Tuning a Minibinder to a DUF6907 Domain-Containing Protein

A surface crowded with carboxylates is awkward to bind, because each one gives up water when covered and needs something in return. This site on a DUF6907 domain-containing protein from an unclassified Nocardia mixes such acidic groups with nonpolar side chains and exposed loop backbone. Its partner here is a minibinder of 93 residues. All structures and binding effects described are predicted by computation, and none is measured in a laboratory.

Target sequence, possibly one domain of the protein: MSQNPCPRWCSEHIYLNAADPDAEPLHRSAPEELAISGTNLAQVSAMVRVRIEGAYTPEGFFEEWAEFNIAGNDTELTAVELRALARLLDRTADRLQGTG

Starting binder: SMTVEDLLDLLSAYPSSFEEAVDIVREFARRADAASADIDVADGRVRLRLRLYDGSLRTIEVQQIRGALLRVQIYENGVLAETREFLLKRRPR

In silico complex, binder last:
């Protein structure tokens, strides 16, 4: 019977469906951000932003994903995809630290 | 006839599945004030291309991003003009 109205990570409700007064919100966490200096010596920054989003599916299951944004480009990732990306980045960083 | 705003209102209020959203897009295509309409439906995506009477092209693409989330993108002459997102309506259990 315990029903949490929000996930623990939720800090914001977004009501996307303006024409449906009974619509449930999209749940959204606070963002975590990382500023990246680009390859340009003029210190052009790309902002990476990650936050968790979630909503109930039509079937009544709560679905959550990561909103991953780099330089204004959004993509939605599952936890599995997010971990795969992290491993890819880590491996690539290791290659950069190698002999060549 | 139906306007794009009417389409967005319907997509905001009614579908509880992607298939229902496709049905709404099809009805919009039949009732839009356009010279011709072409619909392409694929897994999780419907794309409507309208040729307007002034010769311009409007493309409306509806995608199911996740189980709960639709994304609607409206292009005018190949340029993205608007993006909207809607949650699919929750069904009774």
């Amino acid at each position: 019977m315990s029903q949490n109205p929000c996930p623990r990570w939720c800090s914001e409700h977004i009501y996307l469906n303006a024409a449906d007064p009974d619509a449930e919100p999209l749940h959204r966490s606070a963002p975590e951000e990382l500023a990246i200096s680009g390859t340009n010596l003029a210190q052009v920054s790309a902002m990476v932003r990650v936050r968790i989003e979630g909503a109930y599916t039509p079937e009544g299951f709560f679905e959550e994903w990561a909103e991953f944004n780099i330089a204004g480009n959004d993509t939605e990732l599952t936890a599995v995809e997010l971990r795969a990306l992290a491993r890819l980045l880590d491996r690539t960083a290791d290659r950069l630290q190698g002999t060549g | 006839s139906m306007t794009v705003e009417d389409l967005l209102d319907l997509l905001s209020a009614y579908p509880s599945s992607f298939e229902e959203a496709v049905d709404i897009v099809r009805e919009f295509a039949r009732r839009a004030d356009a010279a011709s309409a072409d619909i392409d439906v694929a897994d999780g995506r419907v794309r409507l291309r309208l040729r307007l009477y002034d010769g311009s092209l409007r493309t409306i693409e509806v995608q199911q991003i996740r189980g709960a989330l639709l994304r609607v993108q409206i292009y005018e002459n190949g340029v993205l003009a608007e993006t909207r997102e809607f949650l699919l309506k929750r069904r009774p259990r």

Each mutant is built on the reference, the best design so far, and compared with it. The starting binder is the first reference. Residues belong to the binder unless identified as the target's.

The first mutant combines Arg66→Glu, Arg71→Lys and Lys89→His. Predicted affinity falls sharply. In the reference, Arg66 lies against target Glu63 and Trp65, hydrogen-bonds to the backbone of target Glu76 and pairs with target Glu81. Arg71 and Lys89 form salt bridges with target Glu76 and Asp20, respectively. The mutant cannot be placed reliably, but removing positive charge and adding a carboxylate among acids is a plausible cause.

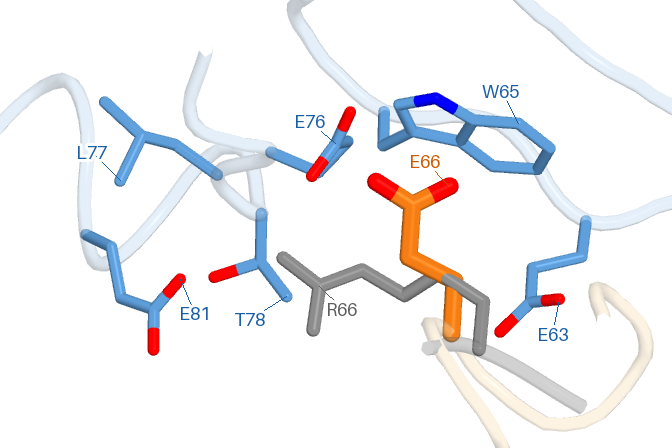
Arg66→Glu, laid onto the reference pose near target Glu63, Trp65, Glu76 and Glu81, with the old side chain gray, the new one orange and target residues blue. The close-ups each come from a single predicted structure, whose polar contacts are dashed; the discussion ignores those that don't recur across predictions.

With Ala13→His and Lys89→Arg, the binder is less likely to bind, by the model. Both positions keep their partners: His13 touches target Ala19, and Arg89 pairs with target Asp20. However, Ser12 loses its hydrogen bonds to the backbone of target Ala18 and Ala19. Perhaps one of the larger side chains shifts the first helix against this target loop.

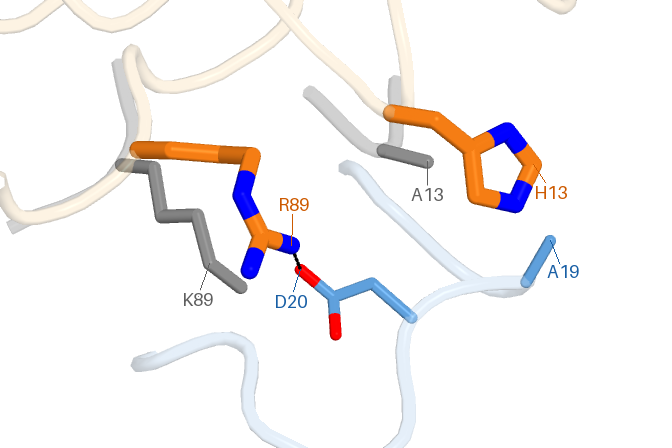
Ala13→His and Lys89→Arg beside target Ala19 and Asp20.

Two loop replacements, Ala68→Leu and Leu88→Phe, are predicted to destabilize the complex greatly. Ala68 normally sits against target Thr57 while its backbone hydrogen-bonds to target Glu63, and Leu88 rests on target Pro58. The added bulk may not fit around this part of the target, though no dependable structure is available to confirm it.

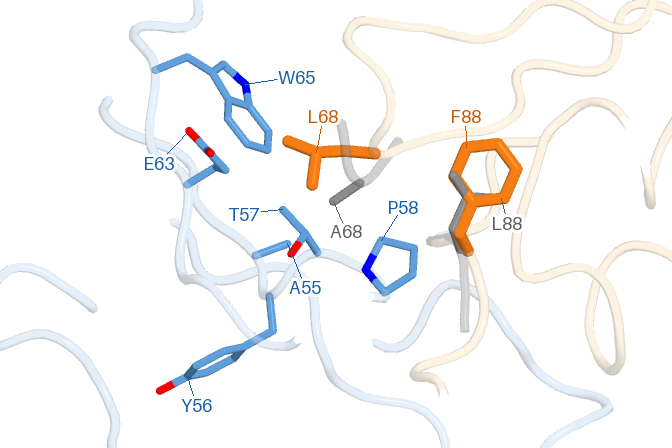
Ala68→Leu and Leu88→Phe with target Thr57, Pro58, Glu63 and Trp65.

The next mutant carries Ala13→Glu, Leu87→Phe, Leu88→Ile and Arg91→Asp. The predicted effect is strongly negative, and its binding arrangement is uncertain. In the reference, Leu87 nestles among target Leu16, Leu26 and Ala55, where a ring might be too large. Ala13 touches target Ala19, while Leu88 and Arg91 touch target Pro58, so the new acids could also be repelled by the adjacent target Asp20 and Glu59.

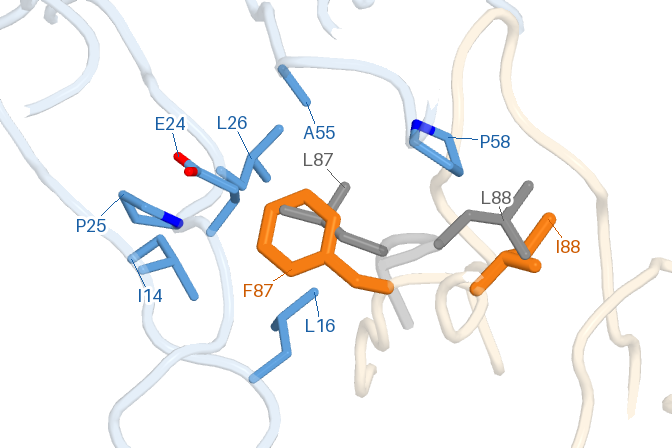
Leu87→Phe and Leu88→Ile with target Leu16, Leu26, Ala55 and Pro58.

With Gly67→Ser, Arg71→Lys and Arg91→Lys, predicted affinity rises. Ser67 keeps the backbone hydrogen bond to target Glu63 and meets target Thr57. Lys91 preserves the packing and backbone bond with target Pro58 and adds a salt bridge to target Glu59, while Leu69 gains contact with target Trp65. These gains apparently outweigh the salt bridge to target Glu76 lost at position 71. All three replacements enter the reference.

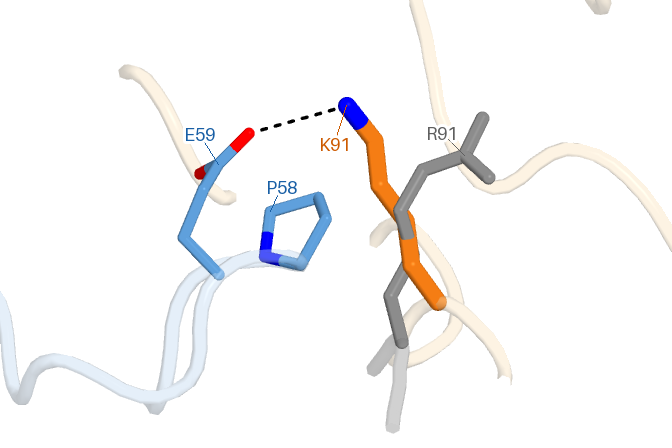
Arg91→Lys next to target Pro58 and Glu59.

Ala13→Ile, Ile65→Val and Leu87→Met together have a negative predicted effect. Ile13 and Met87 retain the old contacts, but the shorter Val65 no longer holds against target Glu76. Ala68 leaves target Ala55, and Ser12 again loses its bonds to the backbone of target Ala18 and Ala19. Even conservative replacements can loosen contacts made by other residues, which may be the cost here.

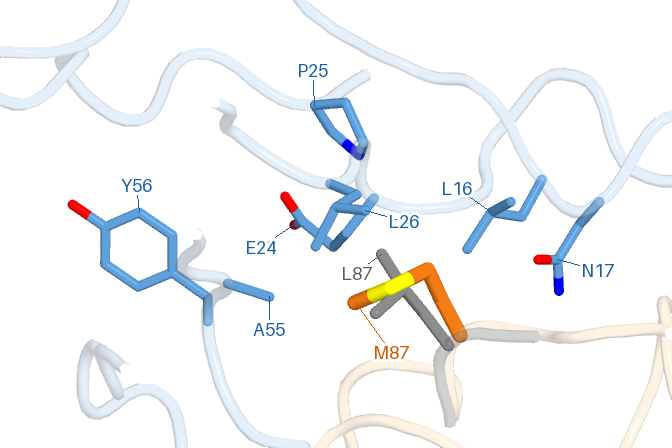
Leu87→Met among target Leu16, Asn17, Leu26 and Ala55.

A mutant bearing Ala13→Leu, Ser16→Thr, Ala68→Pro and Glu85→Lys is more likely to bind, by the model. On the fifth strand, Glu85 sits near the like charge of target Glu76, whereas Lys85 forms salt bridges with target Asp74 and Glu76. Pro68, lacking an amide hydrogen, gives up the backbone bond to target Glu63 but fits against target Tyr56, Thr57, Glu63 and Trp65. Leu13 reaches target Asp20 as well as Ala19, and position 16 still only grazes target Pro58. Charge pairing and broader packing may both contribute. This mutant becomes the reference.

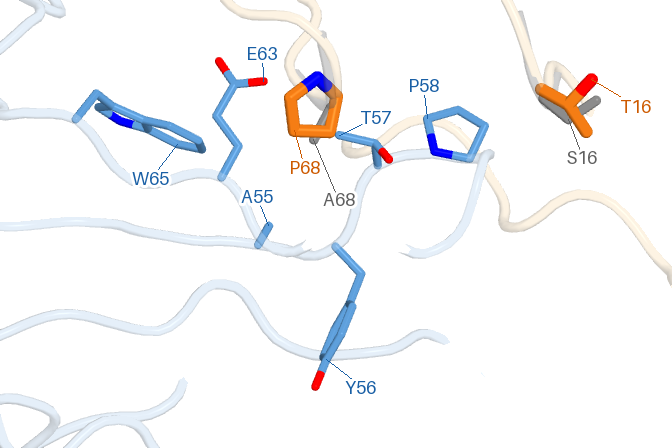
Ala68→Pro and Ser16→Thr with target Tyr56, Thr57, Pro58, Glu63 and Trp65.

Next come Ser12→Arg, Leu13→Arg, Ile24→Ala and Leu87→Arg. Predicted affinity falls steeply, and no trustworthy complex emerges. Arginine probably cannot reproduce the close hydrogen bonds from Ser12 to the backbone of target Asn17 through Ala19, and at position 87 it would push a charge into a nonpolar patch. An acidic target does not necessarily welcome positive charge everywhere.

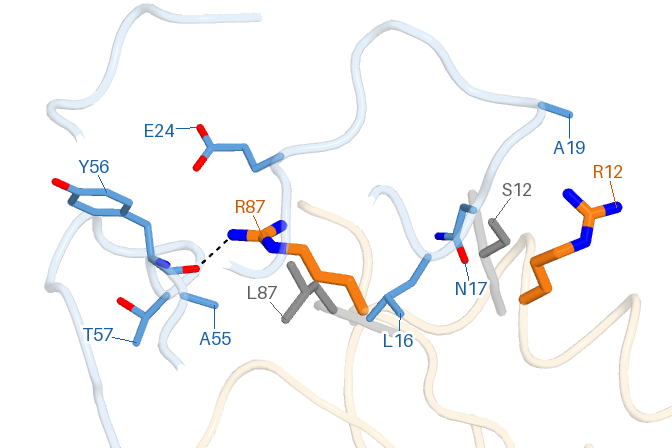
Leu87→Arg and Ser12→Arg near target Leu16, Asn17, Ala19 and Ala55.

Ser17→Asn, Leu48→Ala and Ile65→Val leave predicted affinity about the same. Binder positions 17 and 48 make no lasting contact with the target, and this time Val65 stays against target Glu76. Lys71 gains bonds to target Asp74 and Glu76, while Asp9 leaves target Ala19 and Ser12 loses a bond to target Asn17. The shifts may cancel, and the reference is retained.

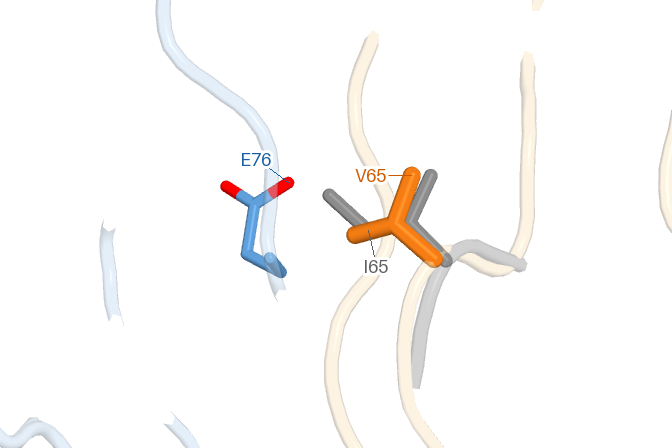
Ile65→Val beside target Glu76.

The combination of Leu13→Trp, Thr16→Met, Leu88→Met and Lys89→Leu is predicted to destabilize the complex severely. Trp13 keeps its partners, but Met88 slips off target Pro58 and Leu89 cannot form the salt bridge to target Asp20. Ser12 also loses some contact with target Asn17. Lys71 gains the same bonds as in the previous mutant, evidently too little to compensate.

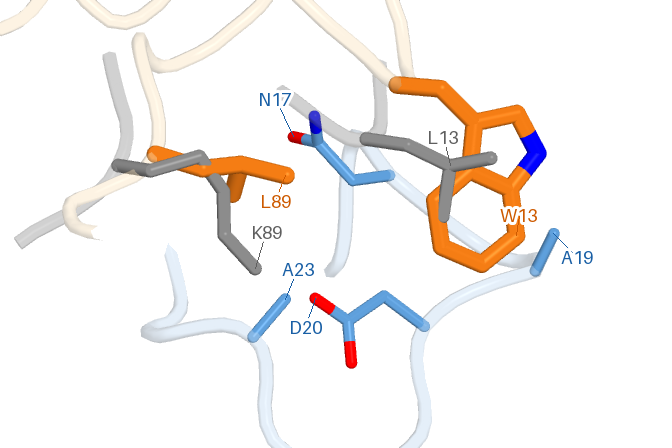
Lys89→Leu and Leu13→Trp near target Asn17, Ala19 and Asp20.

For Phe28→Tyr, Glu61→Asp and Ser67→Asn, the predicted effect is roughly neutral. Positions 28 and 61 do not steadily engage the target. Asn67 trades the backbone hydrogen bond to target Glu63 for contact with target Thr57, suggesting some freedom at this loop position. None of these replacements is kept.

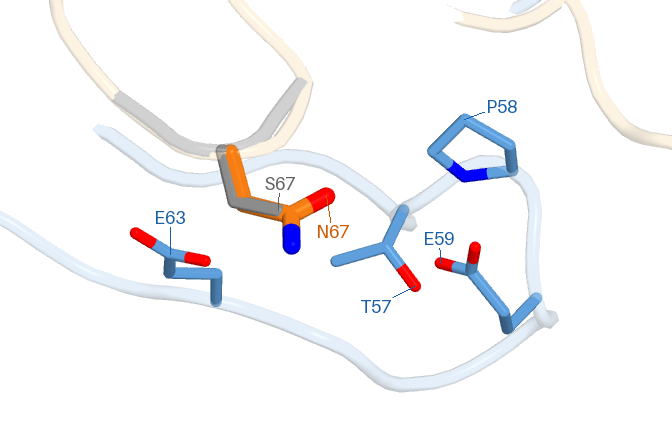
Ser67→Asn with target Thr57, Pro58, Glu59 and Glu63.

With Asp9→Ser, Thr16→Ser, Ser67→Ile and Pro68→Asp, the design is far less likely to bind, by the model. Its placement is unresolved, so the clues come from the reference, where Asp9 touches target Ala19 and Pro68 lies against target Glu63 and Trp65. Aspartate would substitute a repelling charge for that compact ring, though the other replacements may share the blame.

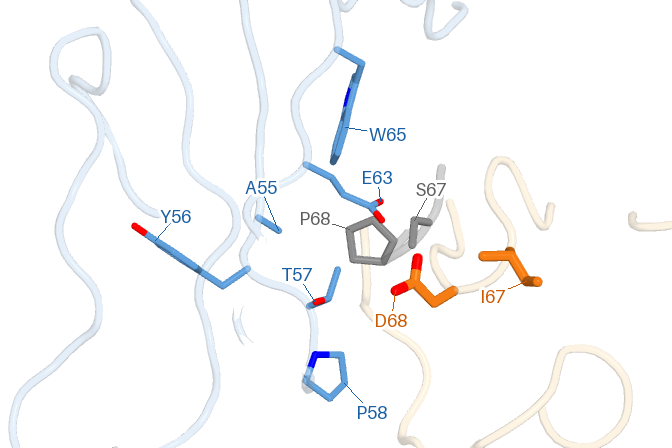
Pro68→Asp and Ser67→Ile near target Tyr56, Thr57, Glu63 and Trp65.

Another mutant brings together Leu13→Ala, Lys89→Met, Arg90→Tyr and Lys91→Ala. Predicted affinity falls a long way. Met89 and Tyr90 still touch target Asp20 and Glu24, respectively, but without salt bridges. Ala91 lets go of target Pro58 and Glu59, and Ala13 scarcely reaches target Ala19. Neutral packing seems a poor substitute for the charges of the binder's tail.

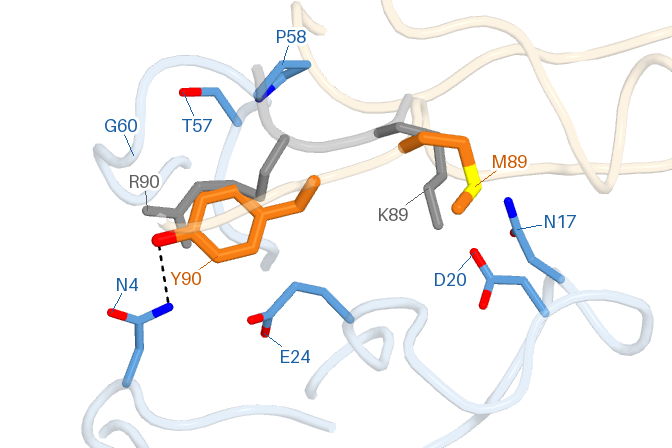
Arg90→Tyr and Lys89→Met with target Asp20, Glu24, Thr57 and Pro58.

Tyr14→Phe and Ile24→Val make no clear difference to predicted affinity. Neither position holds onto the target before or after, and the only gain is some packing between Lys89 and its existing partner, target Asp20. The reference stands.

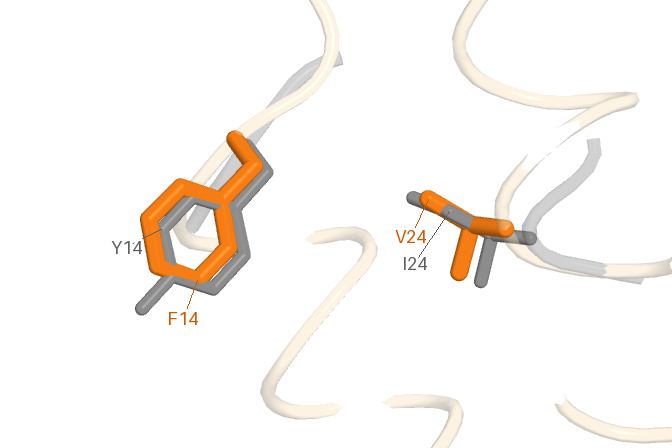
Tyr14→Phe and Ile24→Val, with no target residue near enough to draw.

Arg49→Thr, Leu52→Gln, Ser67→Arg and Lys71→Arg are predicted neither to stabilize nor to destabilize the complex appreciably. Positions 49 and 52, on the second strand, have no persistent target partner. Arg67 leans on target Glu63 in place of the backbone hydrogen bond, and Arg71 only brushes target Asp74 and Glu76. Neither forms a salt bridge, which may explain the lack of benefit. The reference is unchanged.

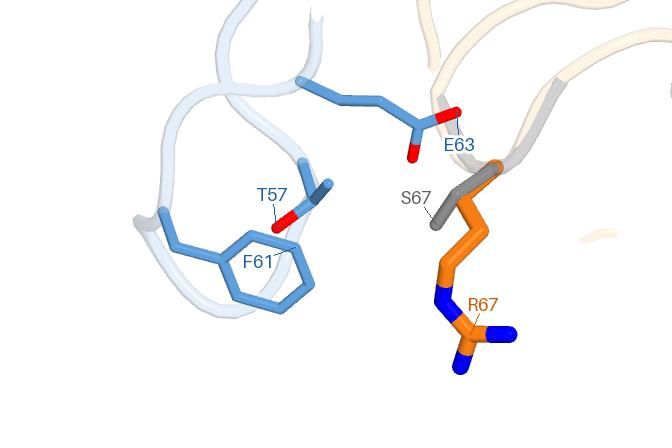
Ser67→Arg near target Thr57, Phe61 and Glu63.

Leu11→Phe paired with Ile65→Val is predicted to stabilize the complex, and both are carried forward. Phe11, like the leucine, just skims target Asn17, and Val65 remains against target Glu76. Ser12 gains packing with target Ala19 but loses a bond to target Asn17. Lys71 bonds to the backbone of target Asp74 and pairs with target Glu76, yet it also does so in neutral and unfavorable mutants. The contacts therefore do not fully explain the gain.

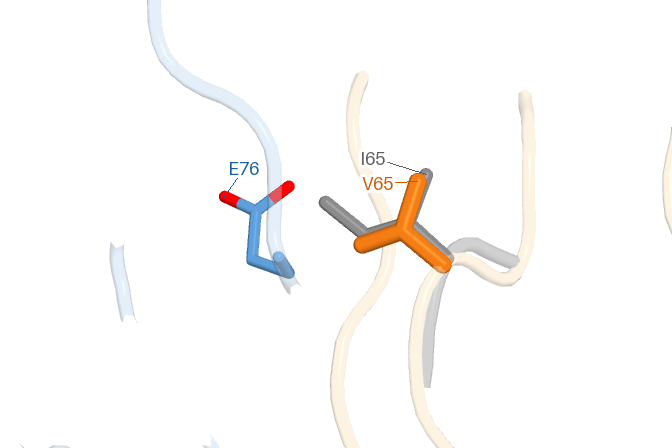
Ile65→Val shown with target Glu76.

For Leu13→Ile, Ser67→Lys, Leu87→Pro and Lys91→Phe, the predicted effect is strongly negative. Pro87 still occupies the nonpolar patch but loses the backbone hydrogen bond to target Asn17, consistent with proline's inability to donate one. Ser12 loses its own backbone bond to that residue, Ile13 withdraws from target Ala19 and Asp20, and Phe91 releases target Pro58 and Glu59. Filling the patch appears insufficient once the surrounding contacts are gone.

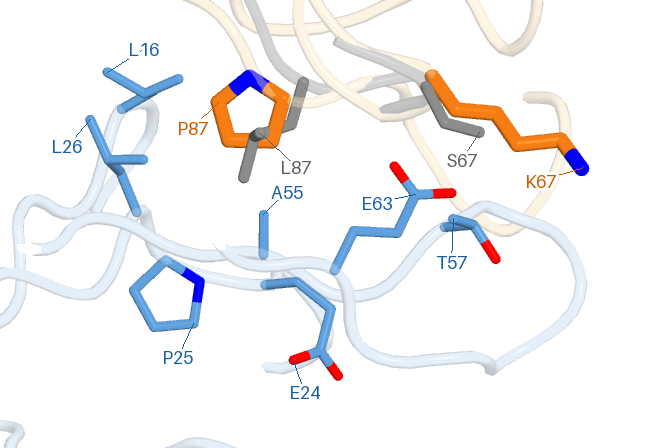
Leu87→Pro and Ser67→Lys with target Leu16, Leu26, Ala55, Thr57 and Glu63.

The best design overall carries Leu11→Phe, Ala13→Leu, Ser16→Thr, Ile65→Val, Gly67→Ser, Ala68→Pro, Arg71→Lys, Glu85→Lys and Arg91→Lys. By the model, it is far more likely to bind than the starting binder, and its interface is predicted with confidence.

Final binder: SMTVEDLLDLFSLYPTSFEEAVDIVREFARRADAASADIDVADGRVRLRLRLYDGSLRTIEVQQVRSPLLKVQIYENGVLAETRKFLLKRKPR

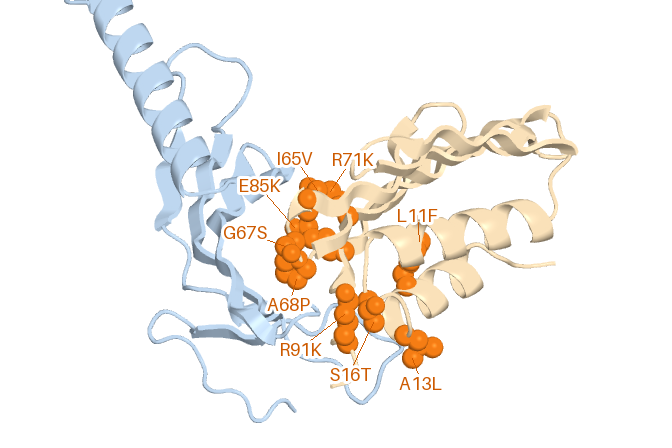
The final complex, with the target pale blue, the binder pale orange and side chains that differ from the start as orange spheres.

The predictions favor positive charges placed where they can pair with the target's acids: Arg66 with target Glu81, Lys71 with target Glu76, and Lys85 with target Glu67, Asp74 and Glu76. In the tail, Lys89, Arg90 and Lys91 meet target Asp20, Glu24 and Glu59, respectively. Nonpolar contacts favor modest side chains, with Leu87 among target Leu16, Leu26 and Ala55, Leu88 on target Pro58, Pro68 against target Tyr56 and Trp65, and Leu13 on target Ala19. The small hydroxyl side chain of Ser12 and the backbone at positions 87 and 91 supply hydrogen bonds to the target's loops. Position 67 tolerates several polar residues.

Because every mutant combines replacements, rules for single positions remain inferences. With that caution, the predictions argue against acids at positions 66, 68, 85 or 91, a tail stripped of its positive charge, bulky residues at 12 or 68, and a charge, aromatic ring or proline at 87.